Designing a minibinder against a Burkholderiales thioesterase

The binder covers a patch of 1,4-dihydroxy-2-naphthoyl-CoA hydrolase from Burkholderiales where an exposed β-strand runs beside an aromatic-rich helix and its preceding loop. The binder has 94 residues. All structures and binding changes described here are computational predictions rather than experimental observations.

Target: MEESSFFEVEKLIRFQHCDPAGIVFYPQYFVLFHELIEDWFGKGLGVDYGSFISSQRLGIPTVHLECNFAAPSKIGDVLTFRLAVRKLGSTSIALSLSACDKDQVRVHVNQTVVLLSLESRQPQPISADLRSRMSSFLVAEQTA

Starting binder: GSIEFKASPEGNKLYFEIRFEDYDENELSEKEFAILSALNKIQEELSDYPYELKLKIDPPSSKELSLKIKISGKNADENFEDIADILLEAVKSN

This is the structural model for those sequences.
Amino acid sequence: MEESSFFEVEKLIRFQHCDPAGIVFYPQYFVLFHELIEDWFGKGLGVDYGSFISSQRLGIPTVHLECNFAAPSKIGDVLTFRLAVRKLGSTSIALSLSACDKDQVRVHVNQTVVLLSLESRQPQPISADLRSRMSSFLVAEQTA
Amino acid sequence: GSIEFKASPEGNKLYFEIRFEDYDENELSEKEFAILSALNKIQEELSDYPYELKLKIDPPSSKELSLKIKISGKNADENFEDIADILLEAVKSN
Repeated sequence: MEESSFFEVEKLIRFQHCDPAGIVFYPQYFVLFHELIEDWFGKGLGVDYGSFISSQRLGIPTVHLECNFAAPSKIGDVLTFRLAVRKLGSTSIALSLSACDKDQVRVHVNQTVVLLSLESRQPQPISADLRSRMSSFLVAEQTA
Repeated sequence: GSIEFKASPEGNKLYFEIRFEDYDENELSEKEFAILSALNKIQEELSDYPYELKLKIDPPSSKELSLKIKISGKNADENFEDIADILLEAVKSN
């Protein structure tokens, strides 16, 4: 049950991410995870995120988020940010996101987003092409 | 708009439910930021204890925001009042 269907980026925790004590400020994790999603679009899916918004007029607003802050991170940490797709619905994408120091999970997020037309503000079916690209990151649920 | 705040200790687990209703999107964003910032203050209060913090956020509409917070740890219940005060102050901030 080994899977390698995930997207990874290493990120340096910088001063701007932290409170005065040098510990990552919780709102900054959501900025970091959004950057991960944008990088996934560009580097993982081959979809330019700017064109997705501005030309295709699509968005992926969050409709559900569960976050586990298991351990603090600090300035200077180099964390592996990982994204996997847990489920692809008709209009929804369920994601698993994490920030880890080697094998230690610092934060884990289960996030569900919906593909939305920015013009009509209505959910849109995930196109066959986009679904195919996202399927490369779909994690099998057969782990015990 | 209206604000609902519930807090209940159950052994070494603390449960908080916060719901904002009938606010505009900018107001909800500010309230979300305030709650997340308060979680950092709570992290400082519990920094010497093993704990786990779980957060659920449900933005079901452009005028509503729901947050559920669960804090689990050996000494969490000893800090219930302080943690609740931190969250409540953030809920009431503008």

Initially, the binder's third strand pairs with the target's strand at Leu65, Cys67 and Phe69. Its first helix lies across the target's Phe25, Tyr26, Pro27 and Phe30, near Asp19. Each mutant is compared with the parent, the best design so far, and every change is in the binder.

The first mutant combines L39V and Q43I in the helix with K56R and D58H in the strand, and the result is a large predicted loss. In the parent, binder Leu39 and Gln43 touch target Tyr26, while Lys56 lies against target Glu66. Isoleucine cannot keep the glutamine's hydrogen bond to Tyr26, but the mutant cannot be placed reliably, so its contacts are unknown.

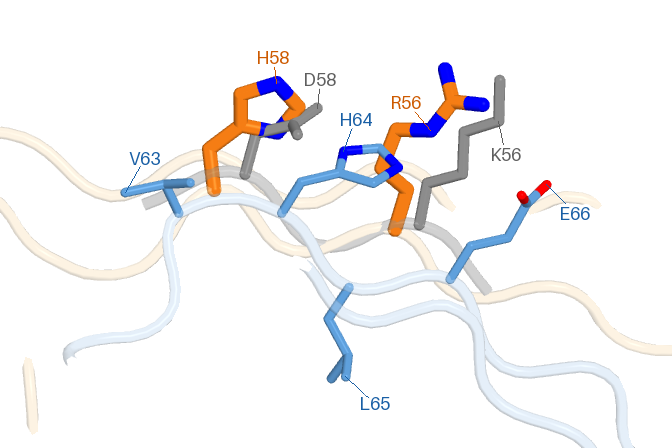
K56R and D58H near target Val63 to Glu66, with old side chains gray, new ones orange and target residues blue. In every panel, a dashed line is a polar contact in that particular model; the description keeps to bonds found in a majority of the models.

With S37A in the helix and E52Q in the strand, the modelled interaction gets stronger. Binder Ala37 touches target Phe25 as serine did, while Gln52 gives up the glutamate's hydrogen bond to target Asn68. Binder Leu36 also reaches target Phe69. Alanine favors helices and suits an aromatic neighbor, which may help, although neither change is tested alone. This mutant becomes the parent.

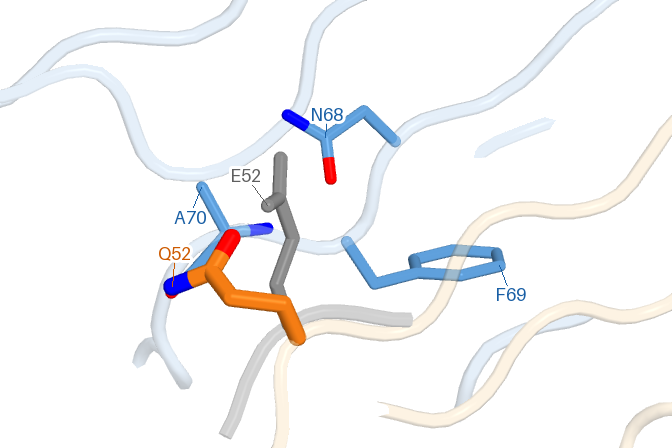
E52Q beside target Asn68, Phe69 and Ala70.

Pairing Q43R with E44N in the helix leaves predicted binding about the same. Binder Gln43 only grazes target Tyr26 in this parent, whereas arginine forms a salt bridge with Asp19, lies against Ile23 and Tyr26, and hydrogen-bonds to the Val24 backbone. Binder Asn44 removes a negative charge near Asp19 but hardly contacts it. This attractive chemistry brings no net benefit, perhaps because binder Leu36 loses target Phe69. The parent stays.

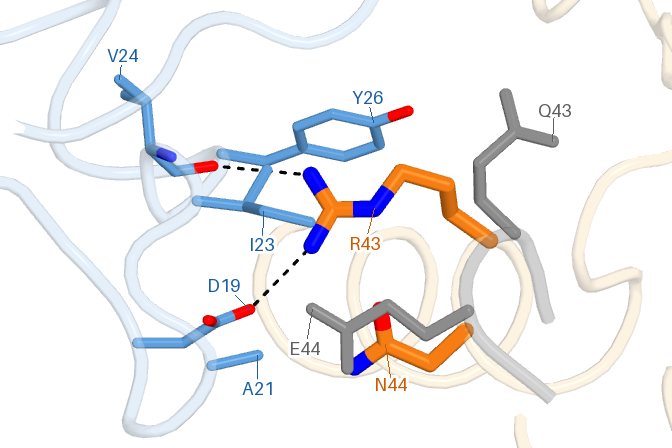
Q43R and E44N with target Asp19, Ile23, Val24 and Tyr26.

The helix changes E32K and L36F are predicted to destabilize the complex greatly. Binder position 32 has no lasting target contact in either form. At binder position 36, phenylalanine keeps leucine's contacts with target Pro27 and Phe30 but loses Phe69. The rigid ring may fit worse, though the charge reversal could also matter.

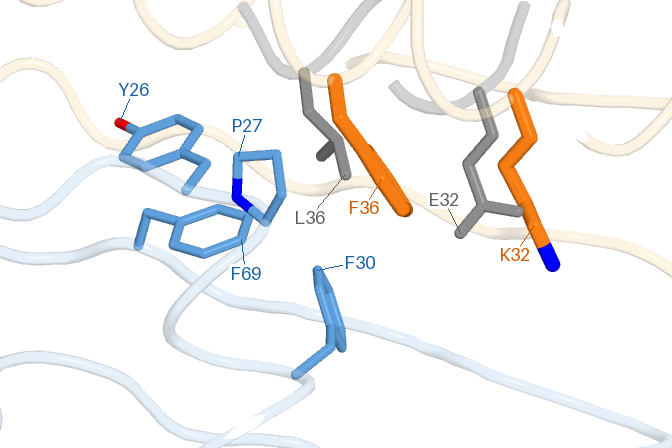
L36F and E32K with target Tyr26, Pro27, Phe30 and Phe69.

A37H in the helix and I57L in the strand give a large predicted loss. Binder His37 still touches target Phe25. Binder Ile57 had both backbone pairing and side-chain contact with target Leu65, and leucine keeps neither, merely brushing Val63. Isoleucine's β-branched side chain favors strands, so its removal may loosen the pairing.

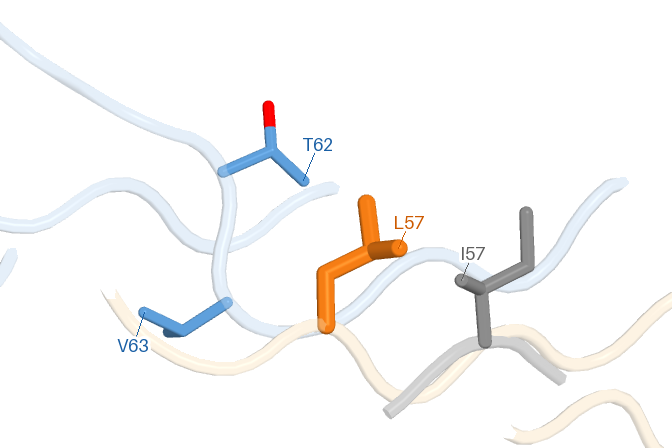
I57L near target Thr62 and Val63, with the old binder laid onto the new pose.

When F33W and N40L enter the helix together, predicted binding is much weaker. The parent's Phe33 rests on target Phe25 and Pro27, and its Asn40 hydrogen-bonds to the backbone of target Val24 and Tyr26. Leucine's side chain cannot make such bonds and tryptophan needs more room, but the mutant's placement is too uncertain to confirm either explanation.

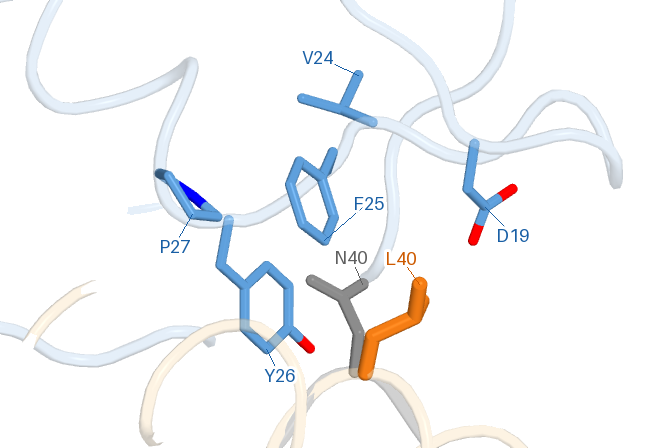
N40L near target Asp19 and Val24 to Pro27, with the mutant laid onto the parent's pose.

The next mutant carries A38G and N40S in the helix with K56V and P59Q in the strand, and it makes a large predicted gain. Binder Gln59 forms a backbone hydrogen bond with target Val63, which proline only touched. Proline lacks an amide hydrogen, so replacing it plausibly lets the strand pairing extend. Binder Val56, a good strand former, keeps the contact with target Glu66. The smaller Ser40 still touches target Phe25 and Tyr26 and bonds to the Tyr26 backbone, but releases Val24. Binder position 38 stays out of contact. The credit cannot be divided, and all four changes pass into the new parent.

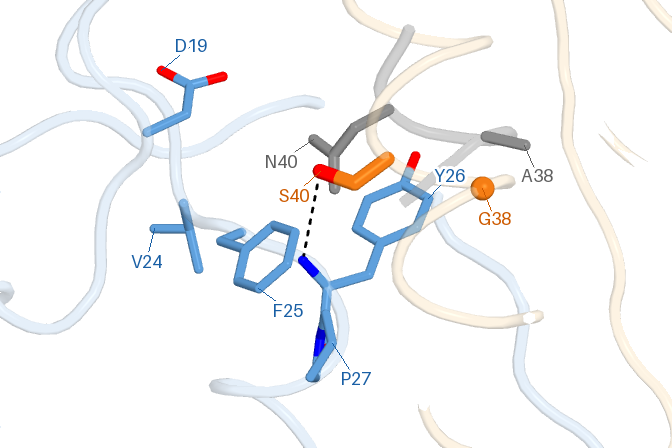
N40S and A38G with target Asp19 and Val24 to Pro27.

Adding L36F, S40M and E44Y to the helix and K54W to the strand makes the modelled interaction much weaker. There are new contacts: binder Phe36 reaches target Tyr26, Tyr44 hydrogen-bonds to target Asp19, and Trp54 lies on target Asn68. However, Met40 loses the serine's bond to the Tyr26 backbone, and binder Phe33, Ala37 and Leu55 lose target Pro27, Phe25 and Phe69, respectively. The added bulk probably disturbs the close fit.

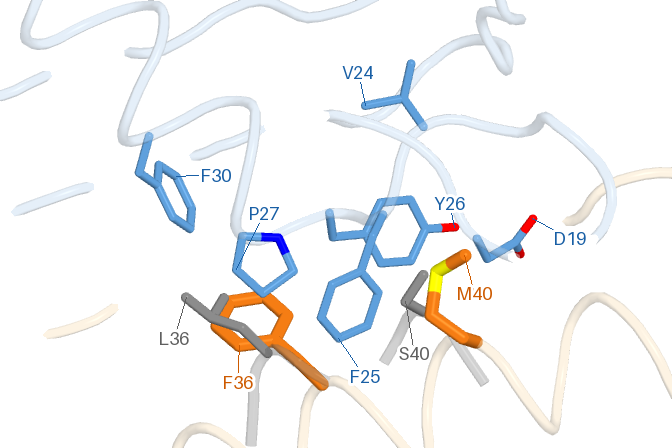
L36F and S40M with target Asp19, Val24 to Pro27 and Phe30.

For L39F with E44Y, both in the helix, the predicted loss is large. The parent's Leu39 touches target Tyr26, and its Glu44 sits near the like-charged target Asp19. Two new rings might crowd this region, but with no dependable pose the cause remains open.

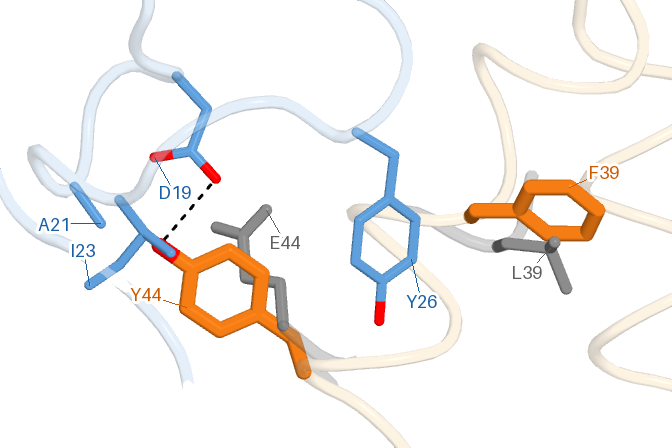
E44Y and L39F with target Asp19, Ala21, Ile23 and Tyr26.

Q43R and E44N return on the current parent, and they are predicted to stabilize the complex. Binder Arg43 trades glutamine's hydrogen bond to target Tyr26 for the Asp19 salt bridge and the Val24 backbone bond, while lying against Ile23 and Tyr26. This time binder Asn44 also hydrogen-bonds to Asp19, replacing a likely repulsion. Perhaps Ser40, which unlike asparagine leaves Val24 free, makes room for this network. The same changes can thus have different value in different backgrounds. This mutant is the new parent.

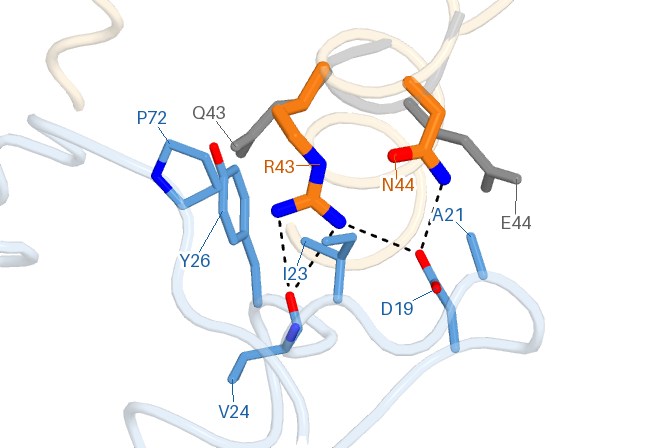
Q43R and E44N with target Asp19, Ile23, Val24, Tyr26 and Pro72.

With L36Y in the helix and Q52H in the strand, predicted binding is far weaker. Binder Tyr36 touches target Pro27 and Phe30 as leucine did, and His52 adds a hydrogen bond to target Asn68 where glutamine had no stable contact. The contacts do not explain the loss, although it echoes the earlier mutants with a ring at binder position 36.

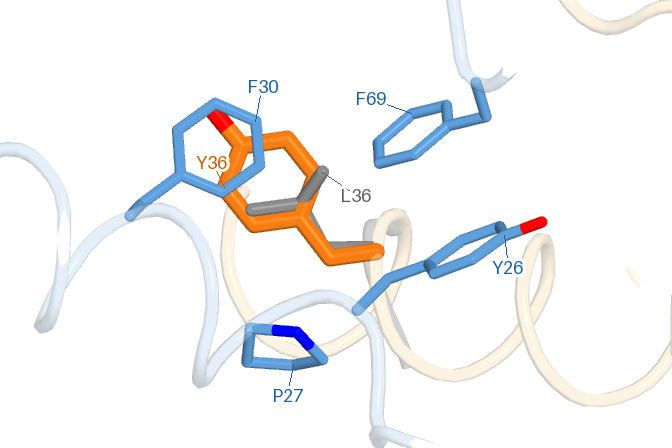
L36Y with target Tyr26, Pro27, Phe30 and Phe69.

Four helix changes, E25R, L36N, A37R and R43K, bring a large predicted loss. Binder Glu25 had a salt bridge with target Arg121, and arginine puts a like charge there instead. Polar Asn36 loses target Phe30 and scarcely reaches Pro27, while Arg37 leaves target Phe25. Binder Lys43 keeps the Asp19 salt bridge but none of arginine's other contacts. Any of these could contribute.

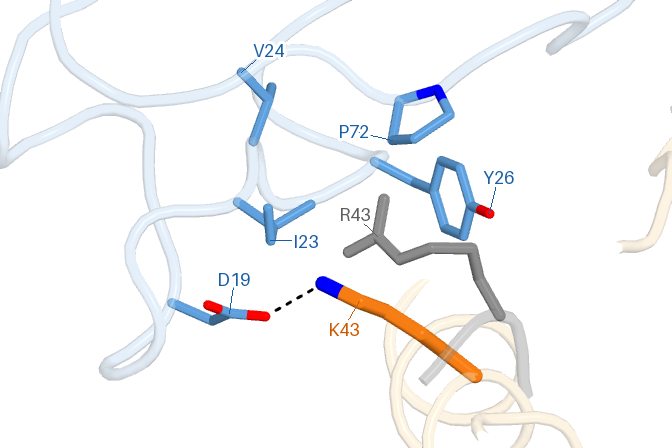
R43K with target Asp19, Ile23, Val24, Tyr26 and Pro72.

Combining L36A and N44Q in the helix with K54R and L55F in the strand is predicted to destabilize the complex strongly. Binder Ala36 no longer reaches target Phe30, although Phe55 now does, also touching Leu65 and Cys67. Binder Gln44 still bonds to target Asp19, and Arg54 swaps target Asn68 for a salt bridge with Glu66. These additions apparently cannot offset the shortened side chain at 36 or binder Arg43's lost bond to target Val24.

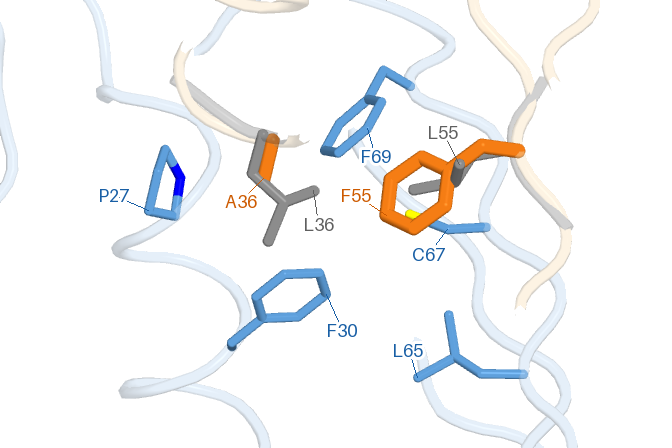
L55F and L36A with target Pro27, Phe30, Leu65, Cys67 and Phe69.

The modelled interaction gets much weaker with E25D and F33M in the helix plus L55F and V56A in the strand. The shorter binder Asp25 loses the salt bridge to target Arg121, and Met33 keeps target Pro27 but loses Phe25. Binder Phe55 stays paired with target Cys67 but leaves Phe69, while Ala56 hardly meets target Glu66. Keeping a side chain's charge or hydrophobicity does not guarantee the same fit.

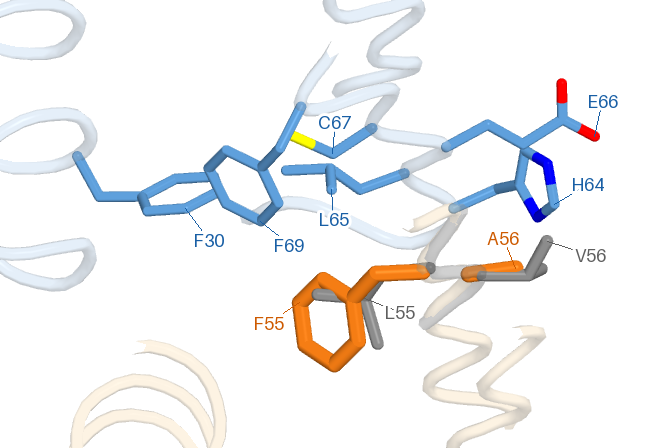
L55F and V56A with target Phe30, His64 to Cys67 and Phe69.

E32Q, F33H, L39F and N44K, all in the helix, produce a large predicted loss. Binder position 32 loses only a glancing contact with target Phe30, and Phe39 still touches target Tyr26, but His33 loses target Phe25. Binder Lys44 forms a salt bridge with target Asp19 while Arg43 loses its own, suggesting that the two positive side chains compete.

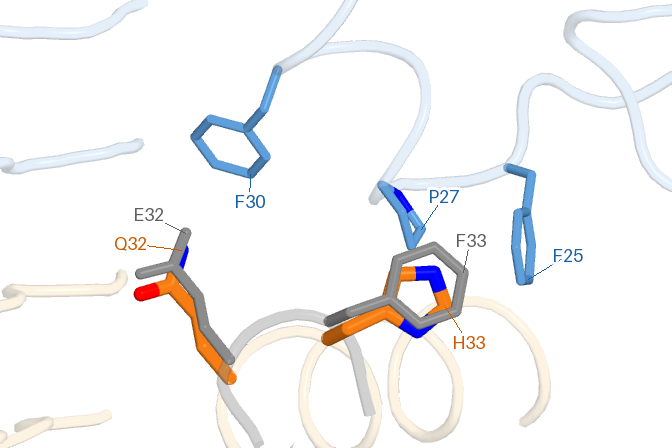
F33H and E32Q with target Phe25, Pro27 and Phe30.

E32T in the first helix and I83V in the second leave predicted binding essentially unchanged. Binder Glu32 only skimmed target Phe30, and neither new side chain holds a target contact, which probably explains the tolerance. The parent is kept.

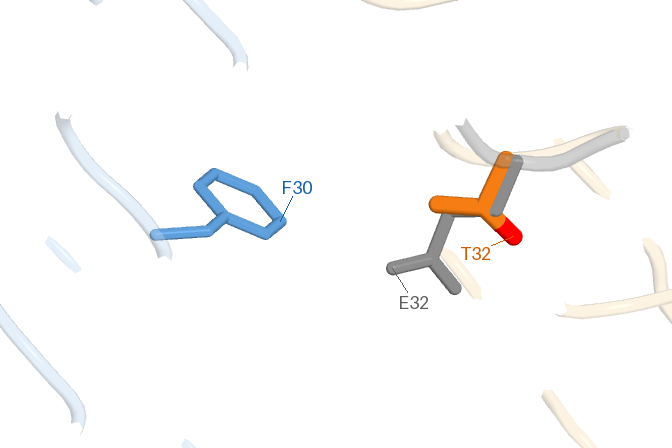
E32T near target Phe30.

The best design overall carries S37A, A38G, N40S, Q43R, E44N, E52Q, K56V and P59Q. Its predicted binding is much stronger than the starting binder's, and its interface is modelled with confidence.

Final binder: GSIEFKASPEGNKLYFEIRFEDYDENELSEKEFAILAGLSKIRNELSDYPYQLKLVIDQPSSKELSLKIKISGKNADENFEDIADILLEAVKSN

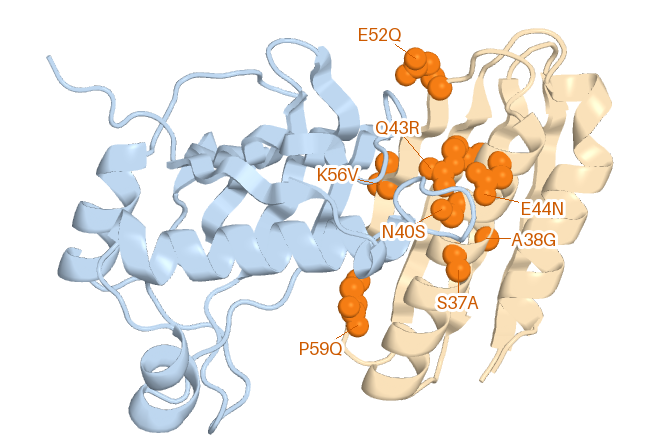
The final complex, with the target pale blue, the binder pale orange and side chains that differ from the start as orange spheres.

The predictions favor a binder strand that pairs with target Val63, Leu65, Cys67 and Phe69, using leucines at binder positions 53 and 55, β-branched residues at 56 and 57, and glutamine rather than proline at 59. Over the target's aromatic patch, they favor binder Phe33, Leu36 and Leu39, a small Ala37, and a Ser40 that bonds to the Tyr26 backbone. Target Asp19 is best served by binder Arg43 with a neutral Asn44, and target Arg121 by binder Glu25. They argue against rings at binder positions 36, 39 and 55, short or polar replacements for Leu36, large hydrophobic residues at 40, and a second positive charge at 44. Because changes always came in groups, these preferences describe combinations more securely than single residues.